Nanobody designs against a Flavobacteriaceae Arm DNA-binding domain-containing protein

The target is an Arm DNA-binding domain-containing protein from Flavobacteriaceae.

Target sequence, possibly one domain of the protein: MNKHKIRVLFVIALNRIKKNNQAPIYCRITYNKKRKKFSTGIFINPDDWNSKQQIAKPPNKYKNLNTQLSLISQKINEAFLMLQILPNG

Starting nanobody, numbered sequentially along the chain: QVQLVESGGGSVQAGGSLRLSCAASGSDIDDYTMAWFRQAPGKGREGVAVIDFSIGYGDAVKGRFTISQDNAKNTLYLQMNSLKPEDTAMYYCAATIDELSKTTWPRASRYDYWGQGTQVTVSS

The two are predicted to dock like this:
């Protein structure tokens, strides 16, 4: 049973940038015309964030950060897929 | 379902200032992309300012208007300075779940929830 797509997006909260030019990364989830977000606990200099590609650059400097974001996205998508295919009883 | 109610409109002379408020209920405005639109008589609704994690302004109001949001009060604001007669319009608060990055500038057709509006009149 496949009703709606889930969308996972990482967004830099520029309105919450710190004095050291570090801004928090939020994870934003859109599903069935609803949107929710949560803080990843990760911070980045916005100049190093590529929002279109959804990665921090350069990749060698940000390997751990990019891995953390990828794992967050993967867990969200897996959880959503599990909810769609779970037997009802 | 978010419900939106604007206030703070009124009459002011050119060069003056007003602060509009948009009180929200039913949902947390932090879950939406929020915007101010305006509509002069006989014209369409035009975007004035938009706020999410970043902020955008229409060219006609850049440097004069400031959009802000107080999540604790669930309220959106528009500080309007250096007002001109051409700023005379009904001002609307609006909300959408569309991502800002999907459009260069918000269009009224992309917004799902609207307030009733508050009138701003700027005299010469």
């Amino acid at each position: 049973m496949n009703k709606h797509k889930i969308r996972v997006l990482f967004v830099i909260a520029l309105n919450r940038i710190k004095k050291n030019n570090q801004a928090p990364i939020y994870c934003r989830i859109t599903y069935n015309k609803k949107r929710k977000k949560f803080s990843t606990g990760i911070f980045i200099n916005p100049d190093d964030w590529n929002s279109k590609q959804q990665i921090a650059k350069p990749p060698n400097k940000y390997k751990n950060l990019n891995t953390q974001l990828s794992l967050i996205s993967q867990k969200i998508n897996e959880a959503f897929l599990m909810l769609q295919i779970l037997p009802n009883g | 379902q978010v419900q939106l109610v604007e206030s703070g409109g009124g009459s002011v002379q050119a060069g003056g200032s007003l602060r509009l408020s948009c009180a929200a209920s039913g949902s947390d405005i932090d879950d939406y992309t929020m915007a101010w639109f305006r509509q002069a008589p006989g014209k369409g609704r035009e975007g004035v300012a938009v706020i999410d994690f970043s902020i955008g302004y229409g060219d006609a109001v850049k440097g004069r208007f400031t959009i802000s949001q107080d999540n604790a009060k669930n309220t959106l604001y528009l500080q309007m300075n250096s007002l001109k007669p051409e700023d005379t319009a009904m001002y609307y608060c609006a909300a959408t779940i569309d991502e800002l990055s999907k459009t260069t500038w918000p269009r009224a057709s992309r917004y799902d929830y609207w307030g009733q509006g508050t009138q701003v009149t700027v005299s010469s």

All structures and outcomes here are computed predictions, not laboratory measurements.

T33E/F53G scores far below the starting nanobody, which remains the working design. The binder's Thr33, in CDR1, hydrogen-bonds to target Arg35. Its Phe53, in CDR2, lies against target Val11, Ala13, Tyr26, Arg28 and Lys37, and pairs backbone to backbone with Leu14 and Asn15. Glycine removes the ring covering that patch, and glutamate may be too long to stand in for threonine. The variant cannot be placed reliably, so both explanations are inferences.

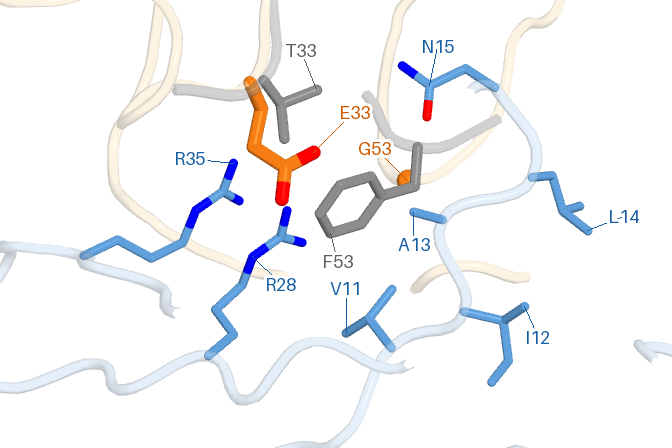
F53G and T33E near target Val11, Ala13, Arg28 and Arg35, with old side chains in gray, new ones in orange and target residues in blue. Here and below, any dashes link polar atoms that lie close in one sampled model; a bond that most other predictions lack is treated as absent in the text.

D52N/T96Y/D98E is predicted to be strongly deleterious. The binder's Asp52, in CDR2, forms salt bridges with target Arg28 and Arg35, while Thr96 and Asp98 in CDR3 only graze that same Arg35. Asparagine keeps the shape of aspartate without its charge, and tyrosine adds considerable bulk. Either could explain why no dependable binding mode emerges.

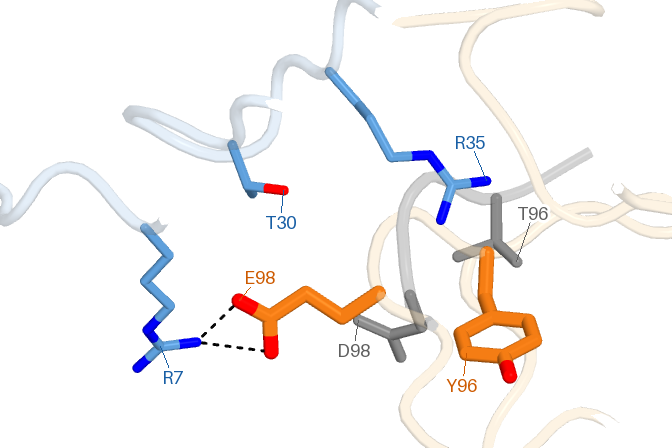
D98E and T96Y with target Arg7, Thr30 and Arg35.

With F53L/P106I the predicted effect is neutral, and the working design is unchanged. The nanobody docks differently, however, and its Leu53 keeps none of the phenylalanine's contacts. Position 106 in CDR3 has no lasting contact as proline or isoleucine. Similar outcomes can thus come from different interfaces.

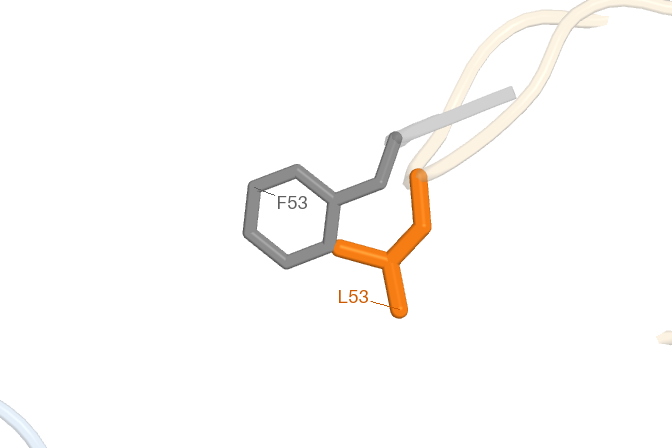
F53L, with the old binder superimposed on the new pose.

The design F53W/T96E/I97E scores far below the working design, and its placement is uncertain. In CDR3, Ile97 normally rests against target Lys33 and Arg35 and hydrogen-bonds to the latter through its backbone. Glutamates at 96 and 97 match the charge of this region, but give up branched side chains that suit the aliphatic stems of lysine and arginine. Tryptophan may also be too large for the patch under binder position 53.

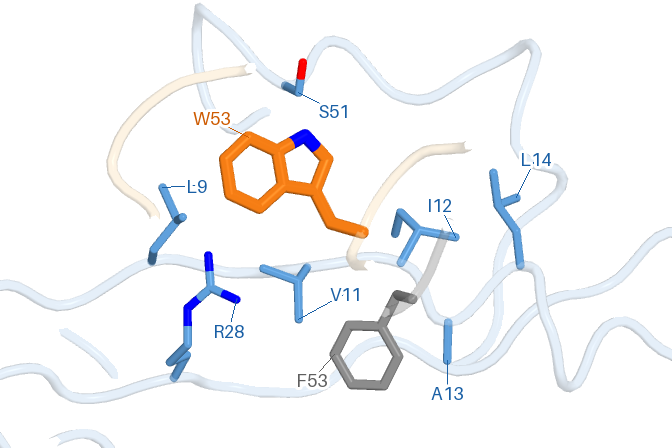
F53W with target Val11, Ala13, Leu14 and Arg28.

Introducing three tyrosines, D30Y/D31Y/F53Y, is predicted to be highly deleterious. The CDR1 residues Asp30 and Asp31 form salt bridges with target Lys37 and Lys36 respectively, and their backbones bond to target Lys37 and Arg35. Tyrosine cannot supply those charges, and at binder position 53 it adds a hydroxyl over a partly nonpolar surface. No reliable complex is predicted, and the three effects cannot be separated.

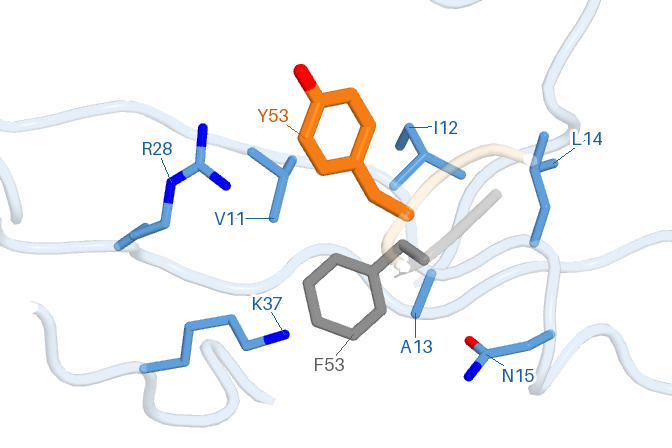
F53Y with target Val11, Ala13, Arg28 and Lys37.

G58A/K102P scores below the working design and changes how the nanobody docks. Neither position 58 in CDR2 nor 102 in CDR3 holds a steady contact before or after mutation. Both replacements restrict the backbone, but the contacts do not explain the result.

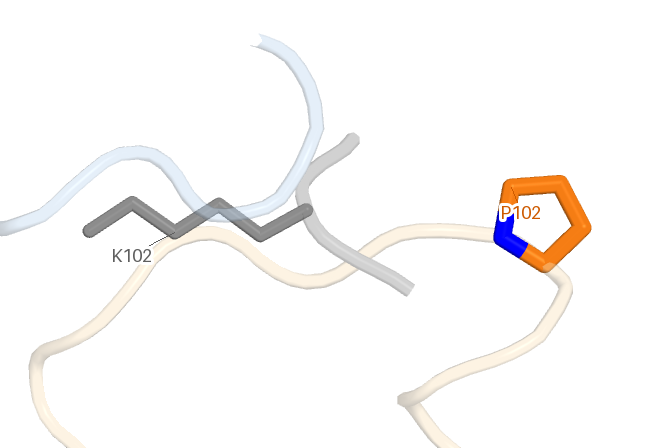
K102P, with the old binder superimposed on the new pose.

F53L/K102P/R110K is predicted to be strongly beneficial and becomes the working design. The binder's Leu53 no longer lies against target Arg28, but still covers Val11, Ala13, Tyr26 and Lys37 and keeps the backbone pairing with Leu14 and Asn15. Next to it, binder Asp52 gains a backbone hydrogen bond to target Asn15. Positions 102 and 110 in CDR3 make no stable contact in either version.

The smaller hydrophobic side chain may let CDR2 settle more closely against the target loop. Leucine cannot take the credit alone, though: F53L is neutral alongside P106I, and K102P appears in a deleterious pair. The gain seems to depend on the combination, or on an indirect effect of R110K.

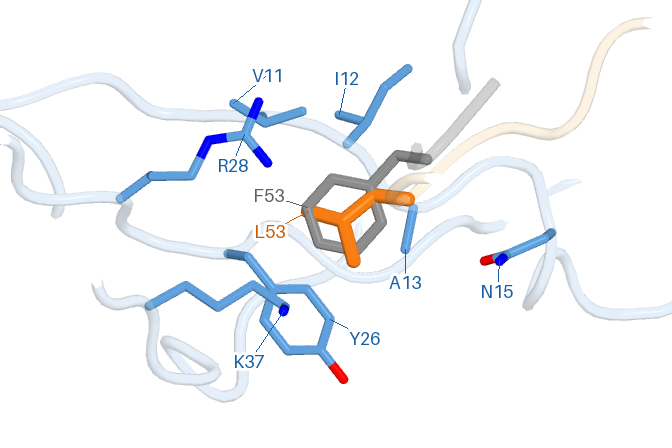
F53L with target Val11, Ala13, Asn15, Tyr26, Arg28 and Lys37.

On this background, D30S/Y32N/D52E scores far below the working design, with no convincing docking. Serine cannot keep the salt bridge from binder position 30 to target Lys37. Asparagine removes the ring of binder Tyr32, whose backbone bonds to target Arg35. Glutamate preserves the charge of binder Asp52, but its extra methylene may misalign the carboxylate with target Arg28 and Arg35.

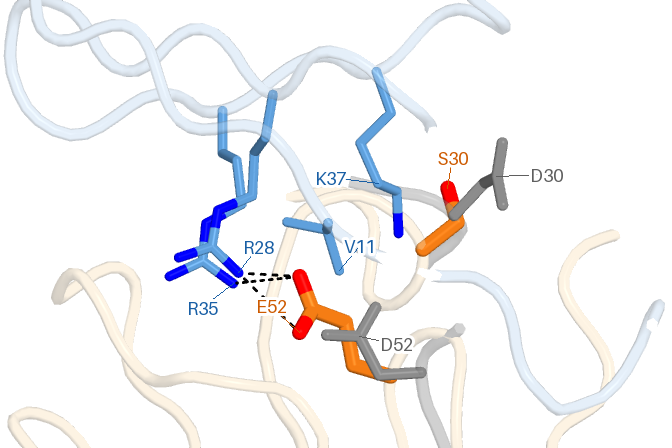
D52E and D30S with target Arg28, Arg35 and Lys37.

The CDR3 pair D98T/P106I scores above the working design, and both mutations are carried forward. Binder Thr98 only brushes target Arg35, as the aspartate does, and binder position 106 still has no persistent contact. The contacts offer no explanation, although an effect on the shape of the loop is possible.

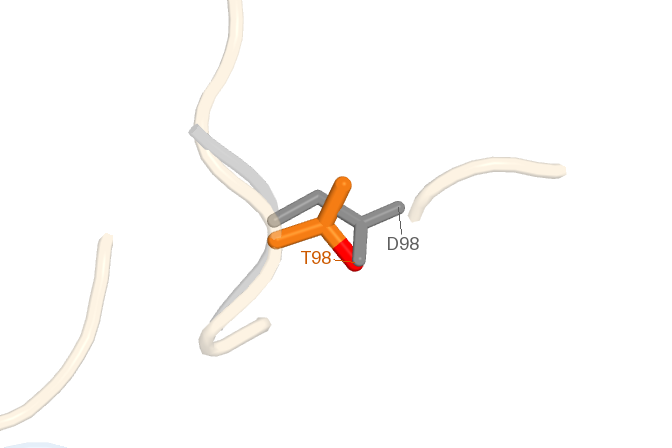
Close-up of D98T in the binder.

D31S/Y32I/D52G is predicted to be severely deleterious, leaving the complex poorly defined. It removes the binder carboxylate that pairs with target Lys36, as well as the one that pairs with Arg28 and Arg35. Binder Tyr32 has only a glancing contact with target Arg35 in the current working design, so the lost charges are the more obvious suspects, though the ring could also support CDR1.

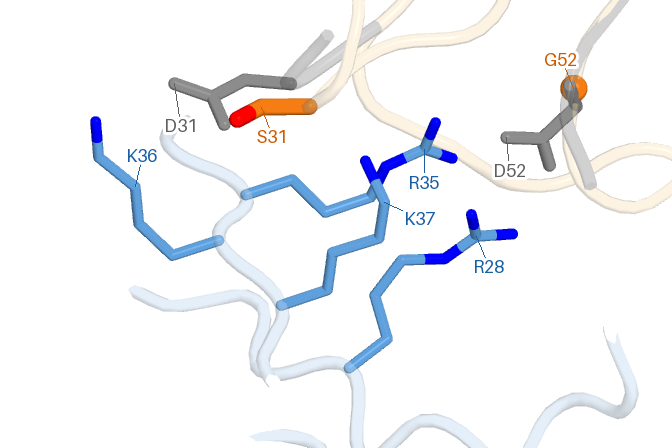
D52G and D31S with target Arg28, Arg35, Lys36 and Lys37.

A design carrying D30R/D52E scores far below the working design and has no trustworthy placement. Arginine puts a positive charge where binder Asp30 pairs with target Lys37, which would be expected to turn attraction into repulsion. D52E again lengthens the acid facing the target arginines. Both designs containing it also lose binder Asp30, so its own cost is unknown.

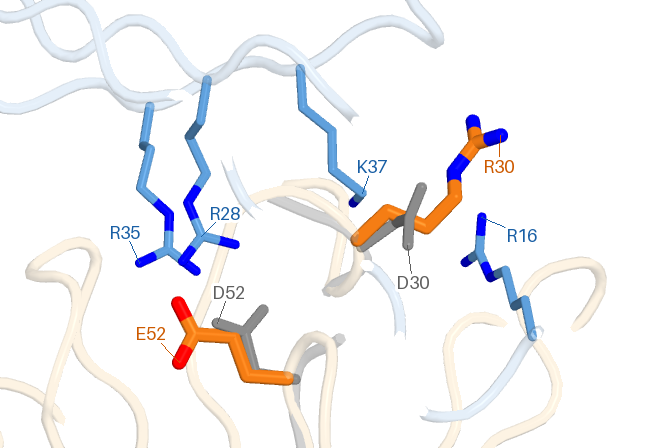
D52E and D30R with target Arg16, Arg28, Arg35 and Lys37.

For L53D/I97L/K110G, the predicted effect is strongly deleterious. The nanobody shifts to another orientation, in which its Asp53 has no steady partner and its Leu97 sits against target Leu9 instead of Lys33 and Arg35. Although the target site is rich in positive charge, the patch around Val11 and Ala13 is nonpolar, and burying a carboxylate there is probably costly. Binder position 110 remains without stable contacts.

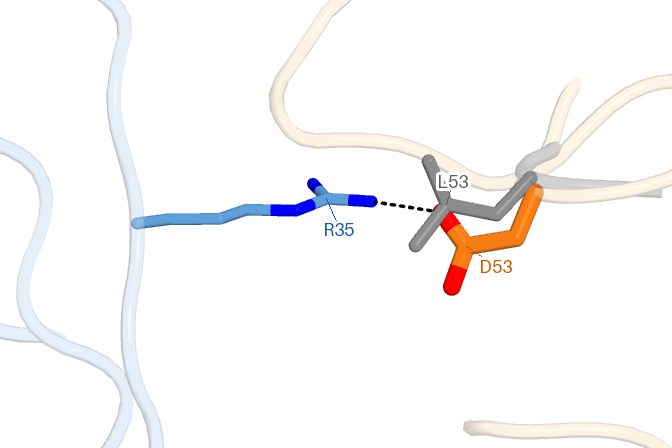
L53D and target Arg35, with the old binder superimposed on the new pose.

T33I/L53G/S54L scores far below the working design. Isoleucine lacks the hydroxyl with which binder Thr33 bonds to target Arg35, and glycine strips away the hydrophobic side chain at binder position 53. Leucine adds bulk where the binder's small Ser54 meets target Leu14. With no settled complex predicted, moving the leucine one place along does not appear to compensate.

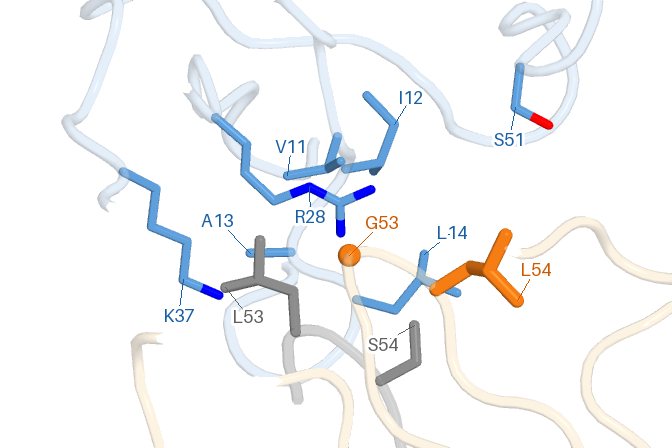
L53G and S54L with target Val11, Ala13, Leu14 and Lys37.

The combination T33P/L53A/I97L is predicted to be highly deleterious, and the docking is unresolved. Proline removes the hydroxyl facing target Arg35 and constrains CDR1. Alanine is probably too short to span the surface covered by binder Leu53. I97L keeps the hydrophobicity but moves the branch point, which may alter the fit against target Lys33 and Arg35.

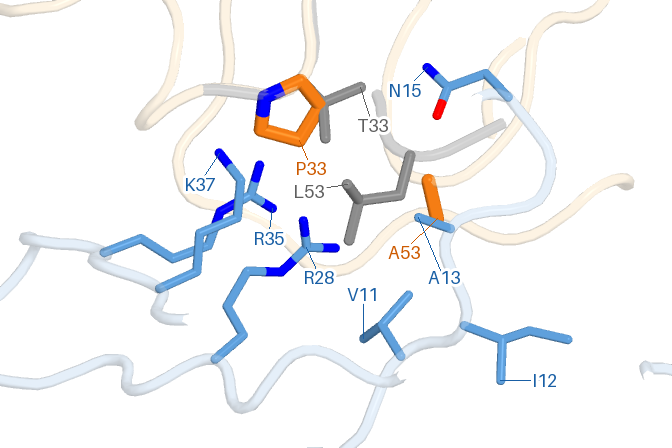
L53A and T33P with target Val11, Ala13, Arg28 and Arg35.

With D30Y/S54T/I97V, the nanobody scores far below the working design and sits differently on the target. Its Tyr30 gives up the bonds to target Lys37 and lies against Thr30, Lys33 and Arg35, forming hydrogen bonds with the latter two. Binder Thr54 loses hold of target Leu14, and binder Val97 only skims another surface, including target Leu9, Phe10 and Val11. The tyrosine's new contacts apparently do not make up for the arrangement that is lost.

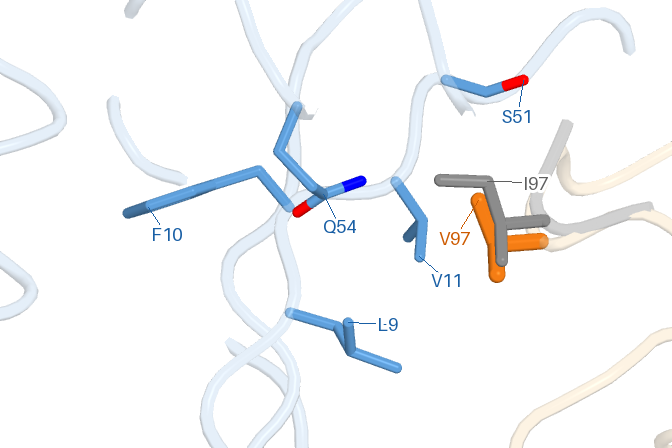
I97V with target Leu9, Phe10, Val11, Ser51 and Gln54, the old binder superimposed on the new pose.

D31E/T96S is predicted to be strongly deleterious. Binder Glu31 keeps the backbone bond to target Arg35 and still lies against Lys36, but the salt bridge to Lys36 and the packing against Arg35 are gone. Binder Ser96, like threonine, hardly reaches target Arg35, while binder Glu99 gains some packing against target Arg28. The lost salt bridge suggests that the length of the acid matters as well as its charge, although T96S may contribute.

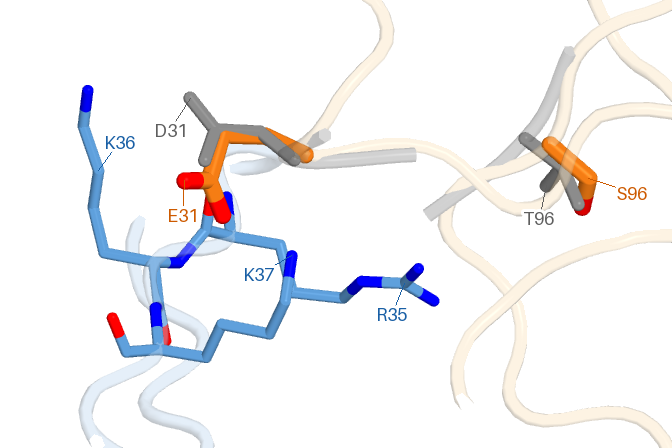
D31E and T96S with target Arg35, Lys36 and Lys37.

The best design overall is F53L/D98T/K102P/P106I/R110K, which scores far above the starting nanobody and has a confidently predicted interface.

Its sequence: QVQLVESGGGSVQAGGSLRLSCAASGSDIDDYTMAWFRQAPGKGREGVAVIDLSIGYGDAVKGRFTISQDNAKNTLYLQMNSLKPEDTAMYYCAATITELSPTTWIRASKYDYWGQGTQVTVSS

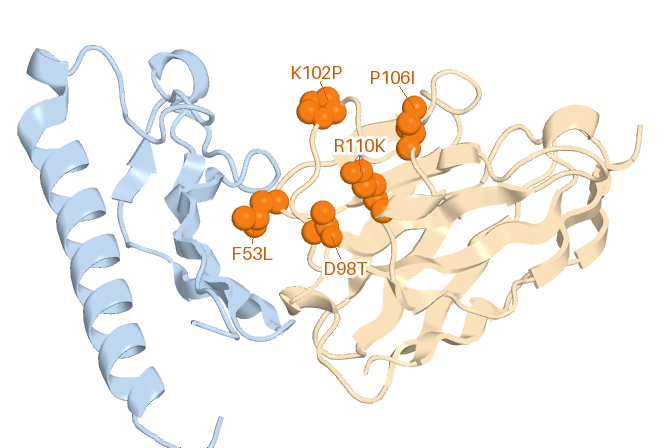
The whole final complex, with the target in pale blue, the binder in pale orange and the side chains that differ from the start as orange spheres.

Against this target, the predictions favor precisely placed acids facing the basic residues of its strands. Binder Asp30 pairs with target Lys37, binder Asp31 with target Lys36, and binder Asp52 and Glu99 both with target Arg28 and Arg35. That Arg35 also receives a hydrogen bond from the binder's Thr33 and, together with target Lys33, hydrophobic packing from the binder's Ile97.

At binder position 53 they favor a medium-sized hydrophobic side chain, leucine in the best design, covering target Val11, Ala13 and Tyr26 while its backbone pairs with Leu14 and Asn15. The small Ser54 follows it in CDR2. Both improved designs also change CDR3 positions that have little or no contact, making these reasonable places to vary.

Because mutations are always combined, the cautions are inferred from groups of changes. The predictions disfavor designs that neutralize, reverse or lengthen the binder's aspartates at 30, 31 and 52, replace its Thr33 or Ile97, or put a tiny, charged or larger aromatic residue at 53.